A phenylalanine on a helix of ClpS, the ATP-dependent Clp protease adapter protein from Phycisphaerales, marks the site this nanobody covers. A tyrosine and several acidic side chains share the same face. All structures and binding changes here are a computer model's assessment of predicted interfaces, and none is measured.

Target sequence: MVTAAPRSKTDTRNRTKQPRLWHVILLDDDHHTYEYVIEMMMLVFAHSIERGFEIAETVDSEGRAICLTTHLELAELKREQMTSLGPDPRMEESAGPMTVLLEPADDGDDA

Starting nanobody: QVQLQESGGGLVQAGGSLRLSCAASGNTSVLYEMGWYRQAPGKEREFVAAILRNGFIVYADSVKGRFTISRDNAKNTVYLQMNSLKPEDTAVYYCASIPRRYWGQGTQVTVSS

Predicted starting complex, target first:
């Protein structure tokens, strides 16, 4: 018999049909430079300069880019790290962080 | 409003060199970063080189070691020095702001074998 333990932060039933991986997605906006995106990719993801530029190009051309695909807990941490970078100091009109989404990975046949 | 104008294209033999210029005019204060792109017939436009506001430079792998991007801020002009040209470099070359909001009209580069 389970007695009144404080509520656990997890429900073990959450594993059924849960996405295995999540995309960490960076959305375009007009208030951040490529340099800001490249620095974010290097600081948060340890991506190379070249990879950071590729991601900035994808964000600019397609409106969004996948920065990392990983398990939900790490994806959530990465989103927090990305949003903690705040506004781009290179642009006066930048008032806050870029928008970051988490989406279930859709790279297999079950998508 | 910003206008970008490329110049310096032309016909050159393989192994030769060309220097492209991109002059910016108008409200250039909105230009933070600049780059070069190219498009060969029947192919998608592809990245060539970029120079960022802090002087940081990126090249496409296909041109590293052969092409050099530079900038003269006093003239609002970005340059692309193209050395050791190959027939595969044949394309219309475009200057663009970064983000890619403003584009020039392009300059043709043709490399003959």
């Amino acid at each position: 018999m389970v007695t009144a333990a404080p509520r656990s932060k997890t429900d073990t039933r959450n594993r059924t049909k849960q996405p295995r991986l999540w995309h960490v997605i960076l959305l375009d906006d007009d208030h951040h430079t490529y340099e800001y995106v490249i620095e974010m990719m290097m600081l948060v993801f340890a991506h190379s300069i070249e990879r950071g530029f590729e991601i900035a190009e994808t964000v600019d051309s397609e409106g969004r880019a996948i920065c990392l695909t990983t398990h939900l807990e790490l994806a959530e941490l990465k989103r927090e790290q990305m949003t903690s970078l705040g506004p781009d100091p290179r642009m006066e009109e930048s008032a806050g962080p870029m928008t970051v989404l988490l989406e279930p990975a859709d790279d297999g046949d079950d998508a | 409003q910003v206008q970008l104008q490329e110049s310096g294209g032309g016909l050159v033999q393989a192994g030769g060199s060309l220097r492209l210029s991109c002059a910016a005019s108008g409200n250039t204060s909105v230009l933070y970063e600049m780059g070069w792109y190219r498009q060969a017939p029947g192919k998608e436009r592809e990245f060539v080189a970029a120079i960022l506001r802090n002087g940081f430079i990126v090249y496409a792998d296909s041109v590293k070691g052969r092409f050099t991007i530079s900038r003269d801020n006093a003239k609002n002009t970005v340059y692309l020095q193209m050395n050791s040209l190959k027939p595969e470099d044949t394309a219309v070359y475009y200057c663009a702001s970064i983000p890619r909001r403003y584009w020039g009209q392009g300059t043709q580069v043709t490399v003959s074998s």

Numbering is sequential along each chain, with no antibody scheme applied. At the start, binder F47, A50 and V58 rest against that phenylalanine, target F53, while binder I98 and P99 meet target Y34. Binder Y37 hydrogen-bonds to target E57, and binder R100 forms salt bridges with target E57 and D60. Each variant is built from and compared with the parent, the best design so far. All substitutions are in the binder.

R101L has an unfavorable predicted effect on binding. In the parent, this CDR3 arginine only grazes target D30, and with leucine the binder has no reliable placement. So faint a contact explains little, although losing a positive charge may matter beside an acidic surface. The starting design remains the parent.

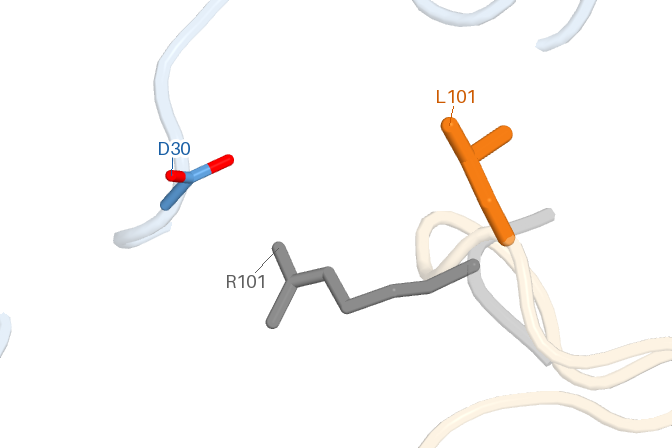
R101L beside target D30, with the old side chain in gray, the new one in orange and the target in blue. Throughout, dashed lines are the polar contacts of just the one model drawn; only those that persist from model to model count as bonds in the text.

As long as R53I+I98T is included, the binder is expected to underperform the parent. R53 in CDR2 hydrogen-bonds to the backbone of target R90, which an isoleucine side chain cannot do. I98 in CDR3 lies against target Y34, where threonine offers a smaller, more polar surface. The variant's pose is uncertain, and either substitution could be responsible.

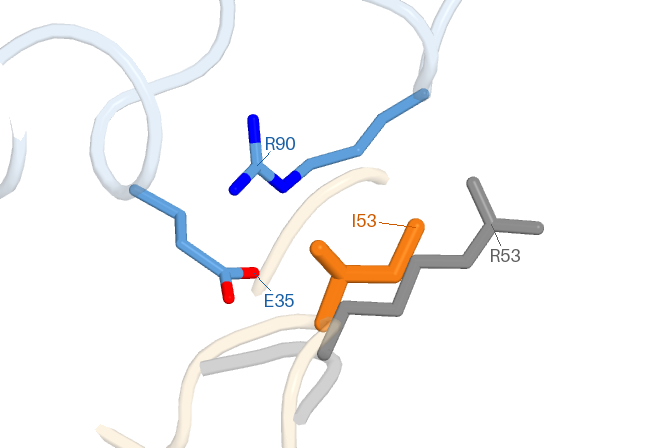
R53I with target E35 and R90.

For E33Y+R100Q, the computed verdict is a loss. E33 in CDR1 touches target Y34 and hydrogen-bonds to the backbone of target Y34 and E35, despite the like charge of E35. Tyrosine removes that repulsion but may not preserve the bonds, while glutamine cannot replace the CDR3 salt bridges to target E57 and D60. No dependable pose emerges to separate these effects.

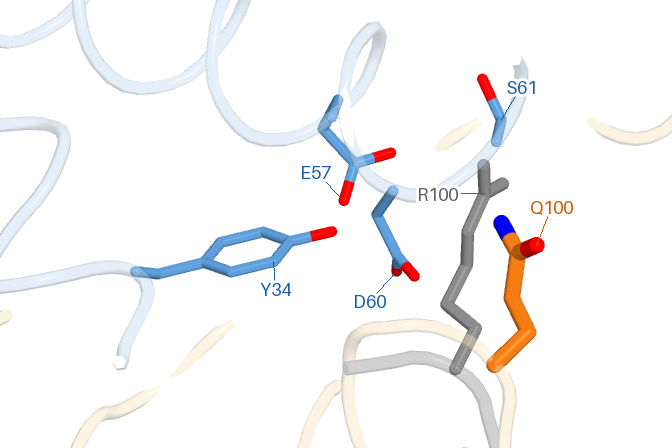
R100Q with target Y34, E57, D60 and S61.

The predicted effect of L52E+R100Q on binding is unfavorable. L52 in CDR2 just brushes target I38, and binder R100 again gives up the charge that pairs with target E57 and D60. The new contacts cannot be assigned with confidence. Both substitutions make the binder more negative, which plausibly suits this acidic face poorly.

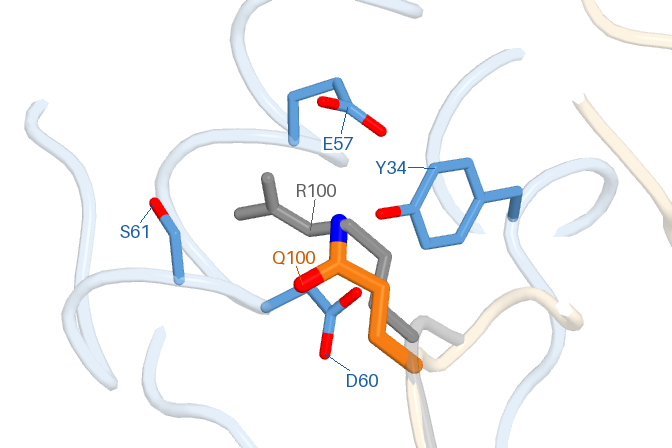
R100Q shown among target Y34, E57, D60 and S61.

With E33I+R53Q in place, the binder is predicted to fall behind the parent. Isoleucine cannot accept the hydrogen bonds that binder E33 takes from the backbone of target Y34 and E35. Glutamine is shorter than arginine and may not reach the backbone of target R90. These remain inferences, since the variant settles into no clear pose.

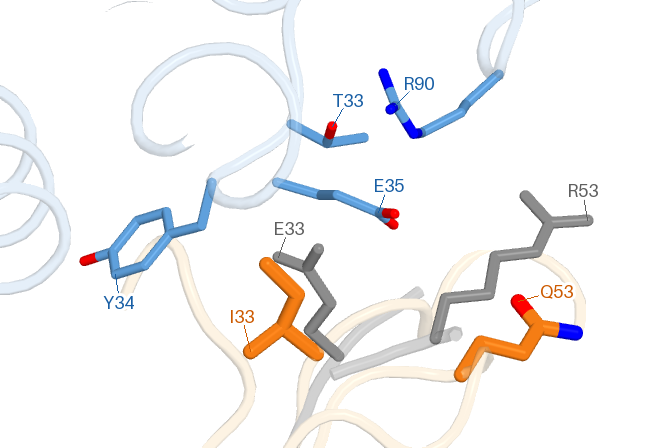
E33I+R53Q with target T33, Y34, E35 and R90.

The modelled verdict on P99I+R100G is a loss. In the parent's CDR3, P99 leans on target Y34, and R100 engages target E57, D60 and S61. The variant has no trustworthy pose. Removing a proline and adding a glycine probably loosens the loop just as its salt bridges disappear.

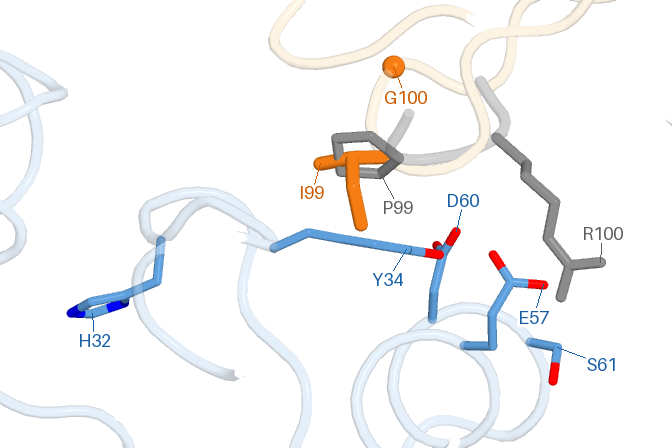
P99I+R100G with target H32, Y34, E57, D60 and S61.

I98V registers as favorable for predicted binding. Valine, one carbon smaller, keeps this CDR3 position against target Y34. Elsewhere, binder F56 gains contact with target E39, while binder R100 loses its salt bridge and backbone hydrogen bond to target D60. The smaller branched side chain may let the binder seat more comfortably, though the contacts do not clearly explain the gain. This variant becomes the parent.

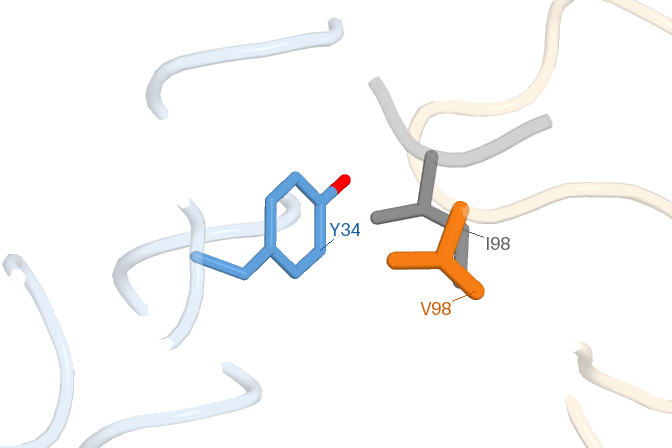
I98V against target Y34.

As long as it carries Y32R, the binder is expected to fall far short of the parent. Y32 in CDR1 touches target M91 in the starting design but has no persistent target contact in the current parent. With arginine, the pose becomes unreliable. Direct contacts do not account for so large a loss; the ring may support the loop's shape, or arginine may be repelled by target R90.

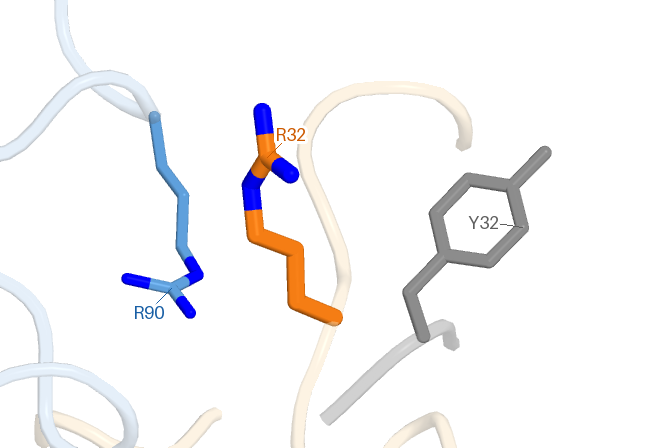
Y32R near target R90.

For P99Y+R101Y, the computed verdict is a large loss. In this parent, binder R101 forms a salt bridge with target D60, and binder P99 still rests on target Y34. The tyrosines remove that charge and add considerable bulk to a short CDR3, and the binder can no longer be placed with confidence. Lost pairing and crowding are both plausible causes.

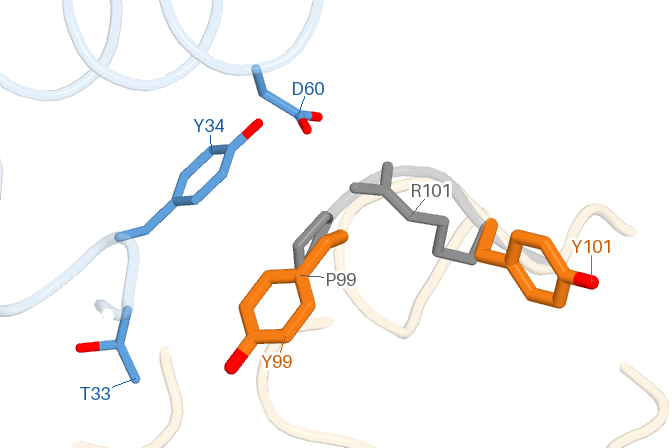
P99Y+R101Y with target T33, Y34 and D60.

I57W+V98I has an unfavorable effect on modelled binding. I57 in CDR2 only skims target I49, and V98I restores the original isoleucine beside target Y34. No convincing pose results. The loss agrees with the earlier preference for valine at binder position 98, so it says little about tryptophan by itself.

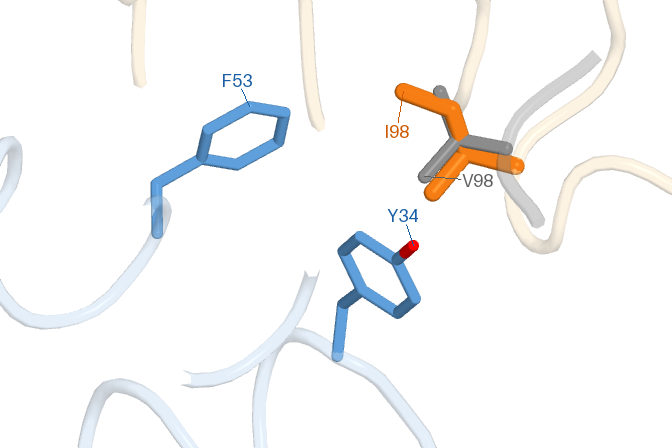
V98I with target Y34 and F53.

With P99G included, the binder is predicted to underperform the parent. Glycine removes the ring that sits against target Y34 and frees a backbone that proline restrains. The resulting pose is uncertain, perhaps because CDR3 becomes more mobile with nothing to compensate in this background.

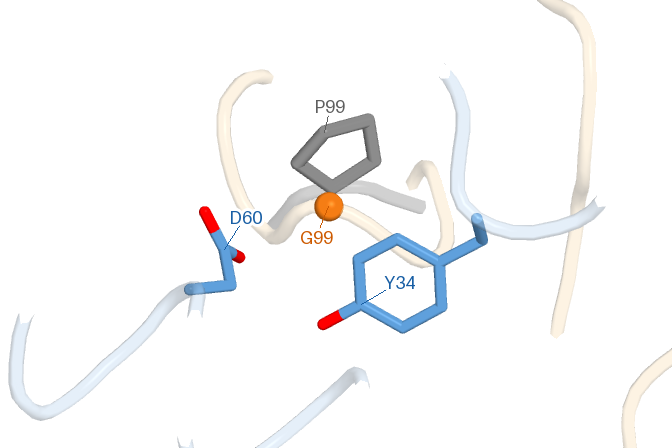
P99G with target Y34 and D60.

For N54S+P99G, the computed verdict is a gain. In CDR2, N54 rests against target E35 in the parent, whereas serine hydrogen-bonds to it. Binder G99 trades proline's contact with target Y34 for a backbone hydrogen bond to target E57. The pose shifts: binder V98 reaches target F53, and binder D61 makes a backbone hydrogen bond to target E50, although their like charges come close. Binder R53 loses a backbone hydrogen bond to target E35, and binder F56 leaves target I38 and E39.

Since P99G alone is unfavorable, serine may enable a seating in which glycine's flexibility is useful. N54S is not tested alone, so whether glycine helps remains open. Both substitutions pass into the new parent.

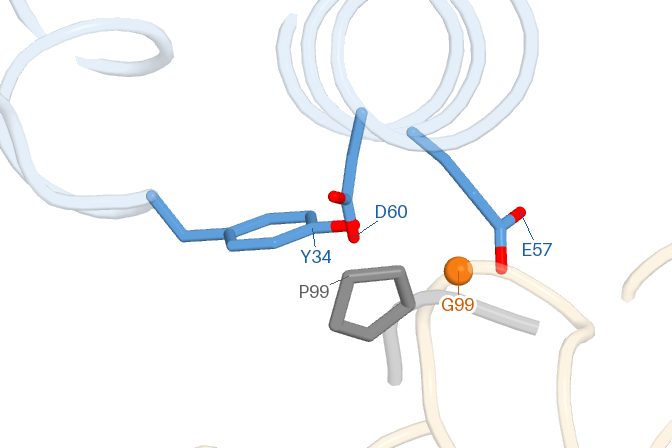
P99G with target Y34, E57 and D60.

The predicted effect of L52V is unfavorable. In the shifted pose, this CDR2 leucine spans target Y34 and E35, while the shorter valine reaches only E35. New backbone hydrogen bonds, from binder S54 to target E35 and from binder G99 to target Y34, do not make up the difference. Leucine's reach appears to matter, and it stays.

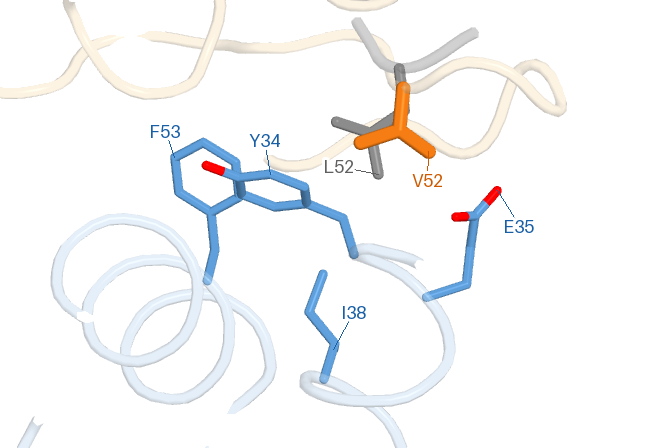
L52V with target Y34, E35, I38 and F53.

As long as R100D is present, the binder is expected to bind less well than the parent. The arginine lies along target E57 and forms a salt bridge with it, whereas aspartate makes no lasting target contact. The backbone hydrogen bond from binder G99 to target E57 also goes. Binder E33 gains contact with target Y34 and binder S54 a backbone bond to target E35, but these apparently cannot offset a charge reversal beside an acidic residue.

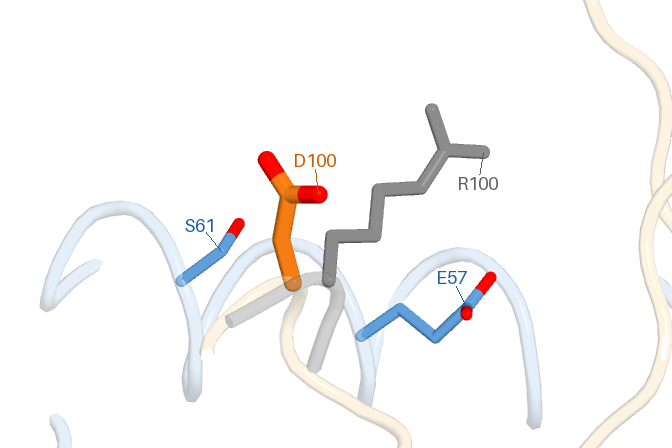
R100D with target E57 and S61.

The modelled verdict on F56M is a gain. The parent's CDR2 phenylalanine touches target I49, while methionine extends across target E35, I38 and E39 as well. A flexible chain probably follows this helical surface better than a rigid ring does. Binder R53 and S54 also gain backbone hydrogen bonds to target E35, with S54 nestling against it. Binder G99 loses its bond to target E57, and binder R100 stops lying against that residue but keeps the salt bridge. F56M is carried forward.

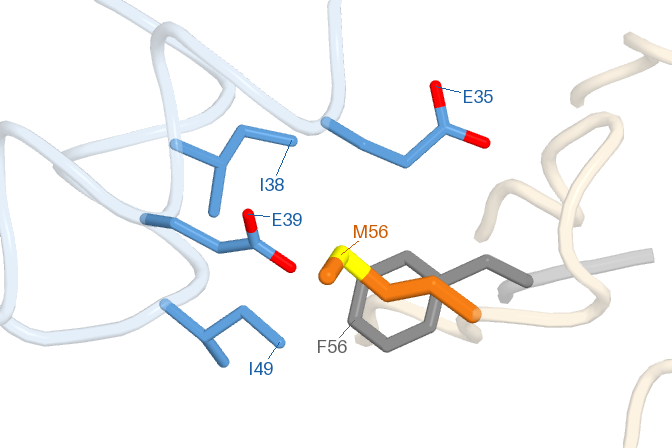
F56M with target E35, I38, E39 and I49.

I57T comes out as unfavorable for predicted binding. Both side chains make only glancing contact with target I49, but their CDR2 neighbors change: binder M56 loses contact with target E39, and binder V58 with target E50. Isoleucine may therefore help indirectly by positioning this stretch, and the parent keeps it.

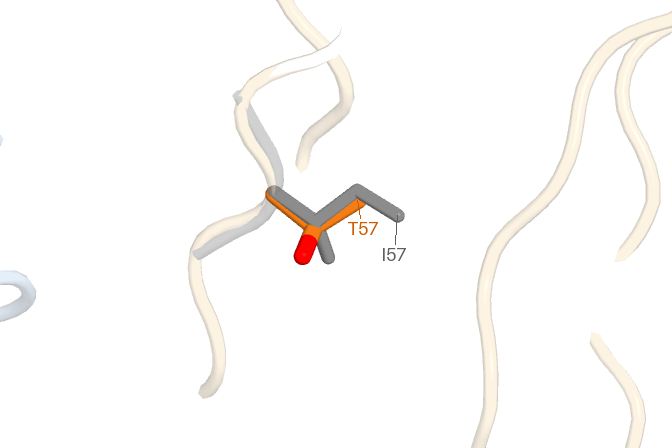
I57T, with no target residue close enough to be drawn.

With L31F included, the binder is predicted to track the parent closely. Neither leucine nor phenylalanine at this CDR1 position holds a consistent contact with the target, which fits the neutral result. The substitution is not kept.

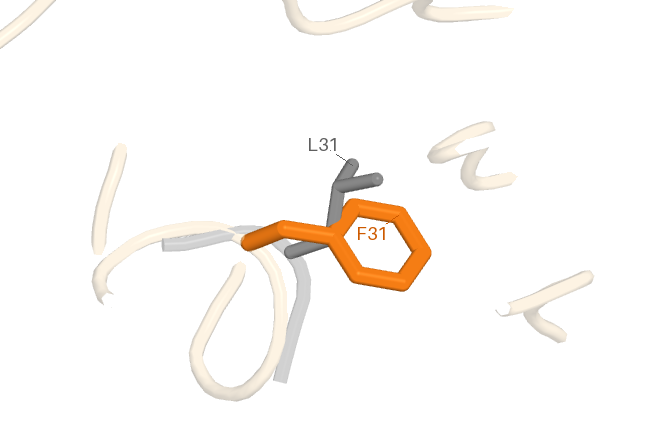
L31F, with no target residue near enough to show.

The best design overall carries N54S+F56M+I98V+P99G. Its predicted binding is far better than that of the starting nanobody, and its interface is modelled with confidence.

Final sequence: QVQLQESGGGLVQAGGSLRLSCAASGNTSVLYEMGWYRQAPGKEREFVAAILRSGMIVYADSVKGRFTISRDNAKNTVYLQMNSLKPEDTAVYYCASVGRRYWGQGTQVTVSS

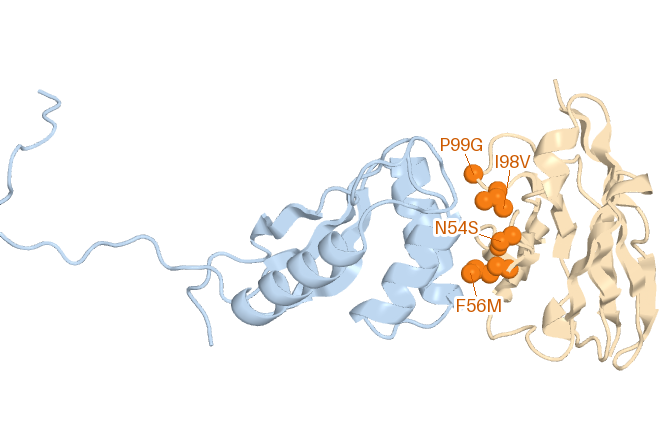
The whole final complex, with the target in pale blue, the binder in pale orange and the side chains that differ from the start as orange spheres.

Against this face of ClpS, the predictions favor nonpolar contact around target F53, I49 and Y34, with polar partners for the surrounding glutamates. Binder F47, A50 and V58 cover target F53, and binder Y37 hydrogen-bonds to target E57, though none of these positions is varied. In CDR2, the favored side chains are a flexible methionine at 56, a full-length leucine at 52 and a supporting isoleucine at 57. A small hydrogen-bonding serine at binder position 54 suits target E35 when paired with glycine at 99. In CDR3, the predictions prefer a compact valine at 98 against target Y34 and a positive arginine at 100 opposite target E57.

They disfavor a negative charge at binder position 100, shorter side chains at 52 or 57, and glycine at 99 without the accompanying serine. Every variant that replaces binder R100, R101 or Y32 is predicted to bind worse, so these are best retained, even though Y32 and R101 lie outside the steady contacts of the final interface.